The target is a VOC domain-containing protein.

Target sequence: MLSNARAFSGFAVDDIATAKSFYSDTLGLEVTEEDMGLLGLHLPRGPVVLIYPKPDHTPASFTILNFAVGDVEKAVDALTERGIRFLQYDGFDQDDKGIMRGNGPDIAWFTDPAGNVLSVLAES

Starting minibinder sequence: SETPWRAFLRLAKTPEGAREAFSVYASSMLSRIEANRGNKKKADVLASILVAAQFQHRRRLARL

All structures and effects on binding described here are predicted by computation, not measured.

## Asp44 to Ser and Ala53 to Trp

This variant changes Asp44 to Ser and Ala53 to Trp, both in binder helix 3, and ranks far worse than the starting design. Asp44 originally lies against target Ser61 and Phe62, hydrogen bonding to the serine and to the Phe62 backbone, while Ala53 grazes target Pro105. The variant cannot be placed reliably on the target. Serine may be too short or tryptophan too bulky, but their effects cannot be separated. The starting design remains the current lead.

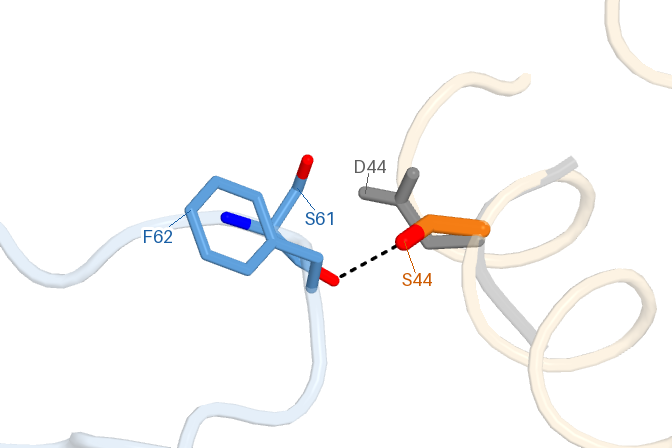
Asp44 to Ser beside target Ser61 and Phe62, with the old side chain in gray, the new one in orange and target residues in blue. Dashes in these pictures mark polar contacts in a single prediction; the text counts only contacts that most of the models share.

## Ala12 to Ser

Mutating Ala12 to Ser in a binder loop leaves the ranking about the same. Neither residue makes a lasting contact with the target, so the added hydroxyl presumably has no partner there. Alanine stays.

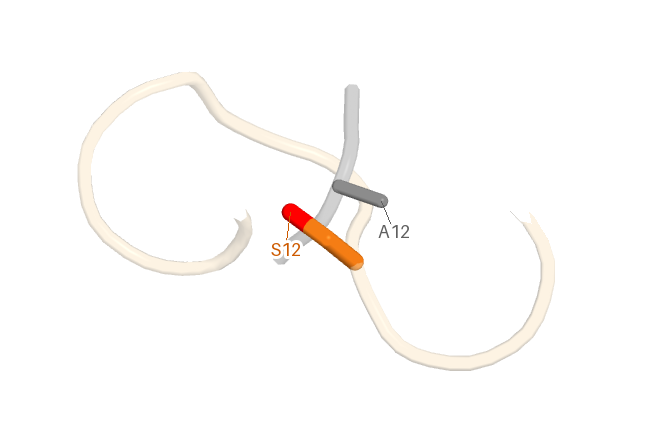
Ala12 to Ser, with no target residue near enough to show.

## Ala52 to Glu

Ala52 to Glu, in binder helix 3, is computed to be strongly unfavorable and is dropped. The alanine methyl group nestles against target Pro105 and Leu121, whereas the glutamate variant has no dependable binding geometry. A likely reason is that this nonpolar spot offers neither room for a longer side chain nor compensation for burying a charge.

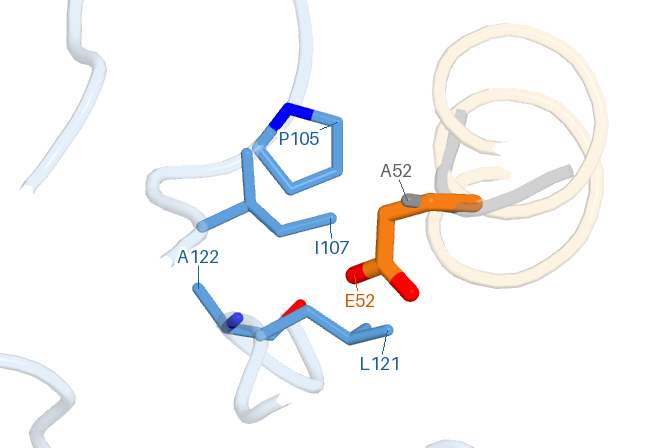
Ala52 to Glu, overlaid on the earlier design's pose, near target Pro105, Ile107, Leu121 and Ala122.

## Gln56 to Arg

With Gln56 to Arg in binder helix 3, the variant scores about level with the current lead. Glutamine rests against target Pro105 and Ser124 and hydrogen bonds to the Ser124 backbone. Arginine still touches both and also reaches target Glu123, but that hydrogen bond disappears, as does the one from binder Ser23 to the target Gly104 backbone. Gains and losses may cancel, and Gln56 is kept.

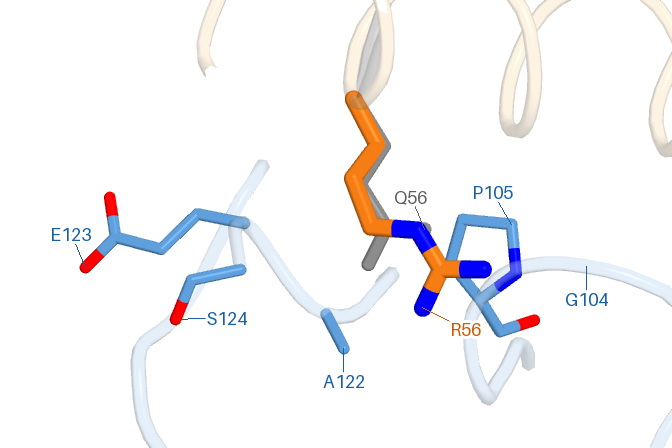
Gln56 to Arg with target Pro105, Glu123 and Ser124.

## Phe55 to Arg

Changing Phe55 to Arg in binder helix 3 is expected to reduce affinity. The phenyl ring sits against target Ala68. Arginine instead forms a salt bridge with target Glu123 and hydrogen bonds to its backbone, which binder Arg59 now does too. Meanwhile, binder Ala52 loses touch with target Leu121. The new polar interactions apparently do not repay the lost nonpolar contact, so phenylalanine stays.

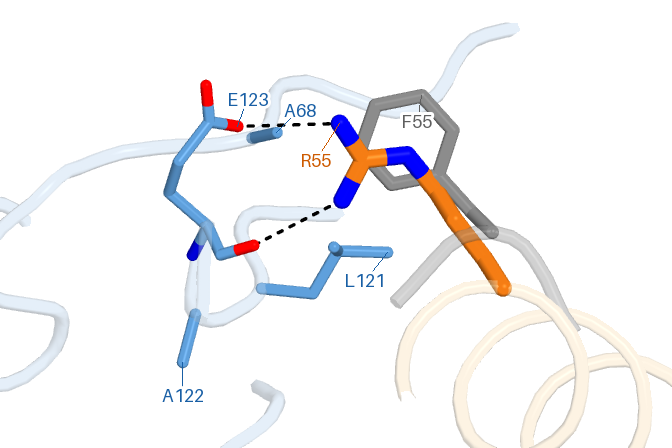
Phe55 to Arg near target Ala68, Leu121 and Glu123.

## Ser23 to Gln

Ser23 to Gln, in binder helix 2, is computed to be roughly neutral. Serine hydrogen bonds to the backbone of target Gly104, while the longer glutamine lies against target Asn103 and Gly104 without that bond. Binder Arg59 also gains a hydrogen bond to the target Glu123 backbone. This looks like an even exchange, and the mutation is not carried forward.

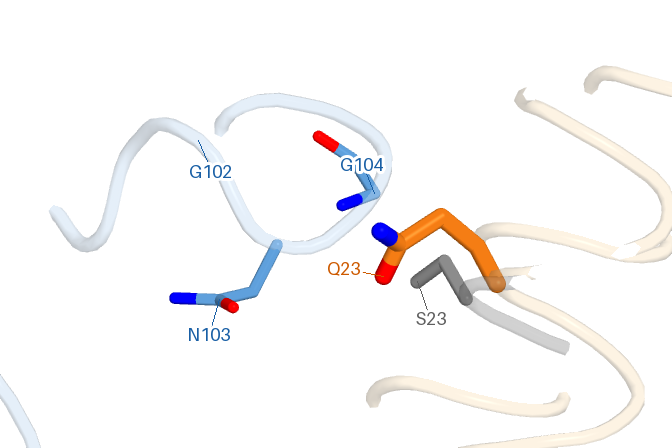
Ser23 to Gln alongside target Gly102, Asn103 and Gly104.

## Ser27 to Ala and Ser48 to Phe

Combining Ser27 to Ala in binder helix 2 with Ser48 to Phe in helix 3 gives a variant that scores far below the current lead. Ser27 only brushes target Asn103, but Ser48 hydrogen bonds to target Thr63 and Trp109 and fits against the tryptophan. No trustworthy complex emerges for the variant. Phenylalanine is the likelier cause, since it removes the hydroxyl and adds a large ring, though it is not tested alone. Both serines stay.

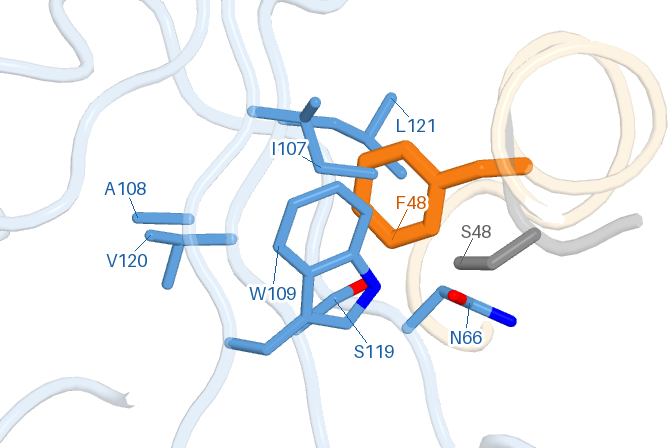
Ser48 to Phe, superimposed on the earlier design's pose, among target residues including Asn66, Ile107, Trp109 and Leu121.

## Asp44 to Glu and Leu46 to Met

Asp44 to Glu and Leu46 to Met, both in binder helix 3, together rank worse and are discarded. In the current lead, Asp44 hydrogen bonds to target Ser61 and the Phe62 backbone, and Leu46 leans on target Phe92. The variant's placement is too uncertain to assign new contacts. Glutamate preserves the charge, which hints that side-chain length matters at position 44, but the more flexible methionine could also contribute.

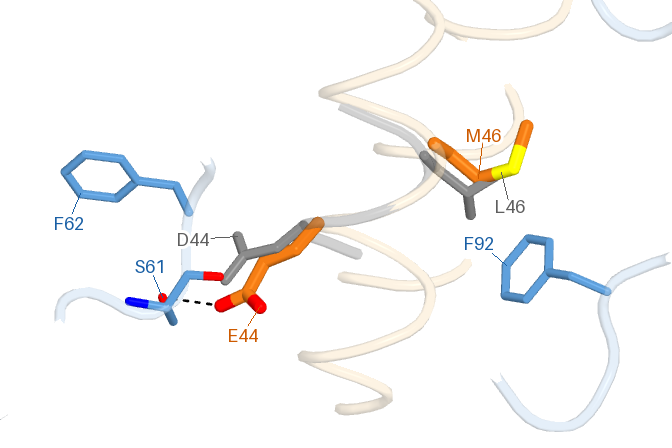
Asp44 to Glu and Leu46 to Met with target Ser61, Phe62 and Phe92.

## Leu46 to Tyr and Phe55 to Leu

Pairing Leu46 to Tyr with Phe55 to Leu in binder helix 3 is expected to leave affinity about unchanged. Tyrosine keeps the contact with target Phe92, but Leu55 does not hold the one with target Ala68. Binder Ala52 also parts from target Leu121, and binder Gln56 from target Ser124. These losses may be offset as binder Ile49 reaches target Asn103 and binder Arg59 hydrogen bonds to the target Glu123 backbone. Neither mutation is adopted.

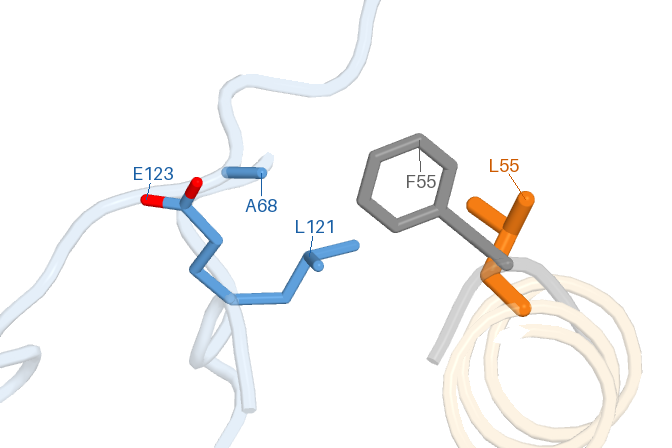
Phe55 to Leu near target Ala68, Leu121 and Glu123.

## Asp44 to Gln and Ser48 to Val

The variant carrying Asp44 to Gln and Ser48 to Val in binder helix 3 ranks far worse. The original residues hydrogen bond to the target, Asp44 at Ser61 and Phe62, and Ser48 at Thr63 and Trp109. With both replaced, no convincing bound arrangement is found. Glutamine removes the charge and valine removes the hydroxyl, so either or both may disrupt this polar network. The current lead stands.

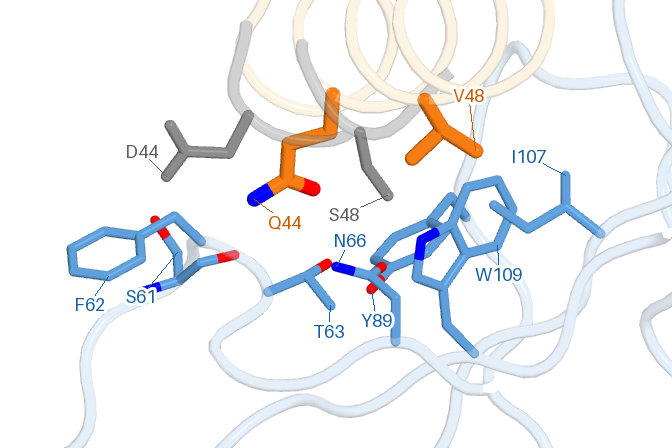
Asp44 to Gln and Ser48 to Val, overlaid on the earlier design's pose, near target Ser61, Phe62, Thr63 and Trp109.

## Phe8 to Tyr and Lys40 to Arg

Phe8 to Tyr in binder helix 1 and Lys40 to Arg in helix 3 together score on a par with the current lead. Position 8 has no persistent target contact with either ring, and both basic residues at position 40 merely skim target Ser61. These conservative mutations probably lie too far toward the margins to matter, and neither is kept.

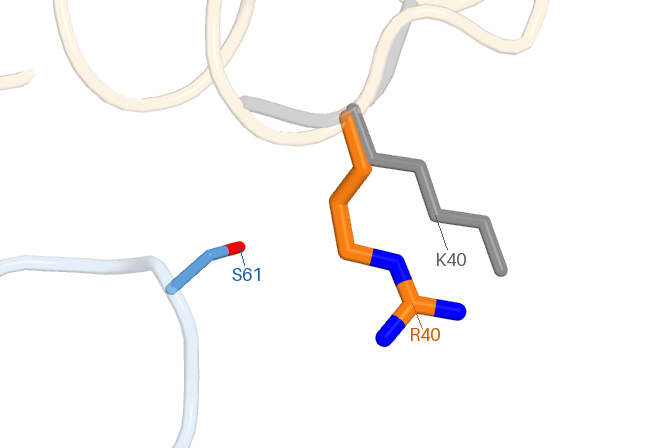
Lys40 to Arg beside target Ser61.

## Lys41 to Glu

Mutating Lys41 to Glu in binder helix 3 is computed to be favorable. Lysine makes only glancing contact with target Ser61, whereas glutamate settles against target Tyr89, a ring that binder Val45 also meets. The benefit may come from covering more of this aromatic patch. No salt bridge to the target appears, so the role of the charge reversal is unclear. This variant becomes the current lead.

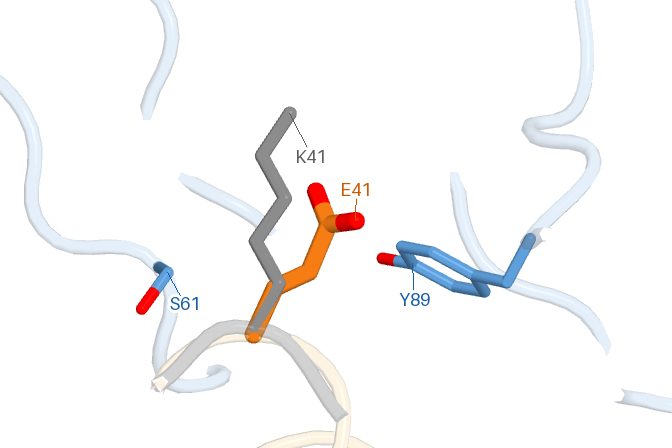
Lys41 to Glu with target Ser61 and Tyr89.

## Arg37 to Lys and Ala47 to Val

With Arg37 to Lys in a binder loop and Ala47 to Val in helix 3, the variant scores far above the current lead. Neither position holds a stable target contact before or after, and the differences appear elsewhere. Binder Thr3 gains a hydrogen bond to the target Gly102 backbone, and binder Trp5 comes to rest on target Gly102 and Asn103. Binder Ser23 and Gln56 lose their hydrogen bonds to the backbones of target Gly104 and Ser124, respectively.

The larger valine might adjust how the binder's helices fit together, bringing its N-terminus toward the target. The contacts do not establish this, however, and neither mutation can be credited alone. Both join Glu41 in the new current lead.

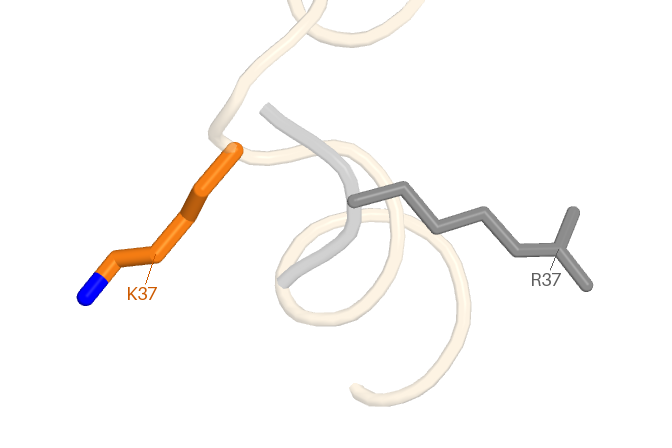
Arg37 to Lys, with the old binder overlaid on the new pose and no target residue near enough to show.

## Arg6 to Glu

Arg6 to Glu, in binder helix 1, ranks about the same as the current lead. Either side chain only grazes target Gly102, which suggests that the target is largely indifferent to charge here, even next to binder Trp5. Arginine is retained.

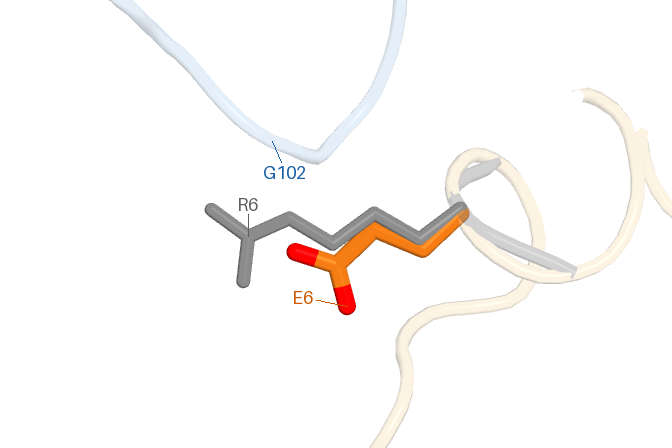
Arg6 to Glu beside target Gly102.

## Thr3 to Ser and Arg6 to Glu

Making Thr3 to Ser in the binder's N-terminal loop along with Arg6 to Glu in helix 1 is computed to be essentially neutral. Serine preserves threonine's hydrogen bond to the target Gly102 backbone, and position 6 again stays at the fringe of that glycine. The threonine methyl group thus seems dispensable. The current lead is unchanged.

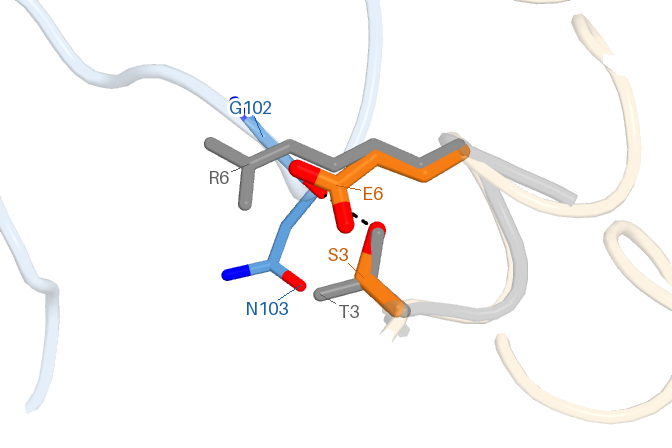
Thr3 to Ser and Arg6 to Glu near target Gly102 and Asn103.

## Tyr25 to Phe

Changing Tyr25 to Phe in binder helix 2 is expected to have little effect on affinity. Tyrosine lies against target Gly104 and hydrogen bonds to the target Asn103 backbone. Phenylalanine keeps the Gly104 contact but loses the bond, and binder Ala52 slips away from target Pro105. The ring may matter more than the hydroxyl, perhaps because water can satisfy the same backbone group. Tyrosine stays.

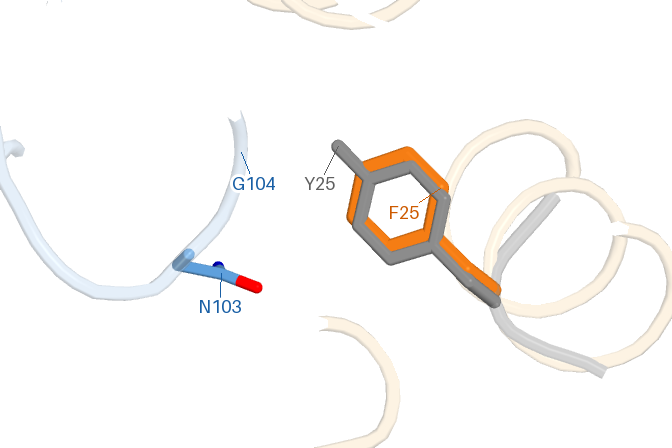
Tyr25 to Phe with target Asn103 and Gly104.

## Asp44 to Met and Leu46 to Asp

Asp44 to Met and Leu46 to Asp, both in binder helix 3, together score below the current lead. Methionine still touches target Ser61 and Phe62 and extends to target Tyr89 and Val117, but it makes none of the aspartate's hydrogen bonds. Asp46 retains little of leucine's contact with target Phe92, and binder Ser48 loses its hydrogen bond to target Thr63. The lost bonds, the weaker nonpolar packing at position 46, or both could explain the result. Neither mutation is kept.

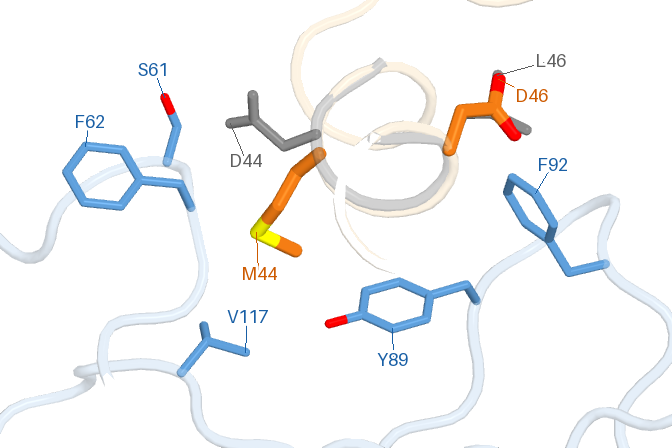
Asp44 to Met and Leu46 to Asp with target Ser61, Phe62, Tyr89, Phe92 and Val117.

## The final design

The best design overall carries Lys41 to Glu, Arg37 to Lys and Ala47 to Val. It ranks far better than the starting design, and its interface is predicted with confidence.

Final sequence: SETPWRAFLRLAKTPEGAREAFSVYASSMLSRIEANKGNKEKADVLVSILVAAQFQHRRRLARL

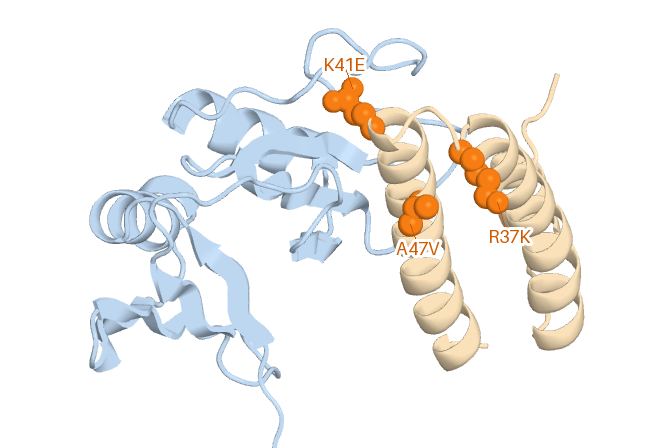
The whole final complex, with the target in pale blue, the binder in pale orange and side chains that differ from the start as orange spheres.

## What the predictions favor

The predictions favor a binder whose helix 3 carries most of the interface. Its polar anchors are Asp44, bonded to target Ser61 and the Phe62 backbone, and Ser48, bonded to target Thr63 and Trp109. Short hydrogen-bonding side chains appear to suit both sites. Every variant replacing either ranks worse or far worse, although each includes a second mutation.

Around these anchors, the models favor covering the target's nonpolar surface. Binder Val45, Leu46 and Ile49 lie across the patch formed by target Tyr89, Phe92, Met100 and Trp109, joined by binder Lys42 and Glu41, with glutamate preferred over lysine at 41. Position 52 suits a small nonpolar residue against target Pro105 and Leu121. Farther along, binder Phe55 meets target Ala68, binder Gln56 lies along the target's C-terminus, and binder Arg59 pairs with target Glu123. Tyrosine at 46 and leucine at 55 are tolerated together.

A second contact area runs along target Gly102 to Pro105, where the binder supplies threonine or serine at 3, tryptophan at 5 and an aromatic ring at 25. The Thr3 and Trp5 contacts emerge with the largest predicted gain, from Lys37 and Val47 together, so positions outside the interface also deserve attention.

The predictions argue most directly against glutamate at 52 and arginine at 55, both charges on nonpolar surface. Paired mutations also caution against replacing Asp44, and against larger nonpolar residues at 48, aspartate at 46 and tryptophan at 53.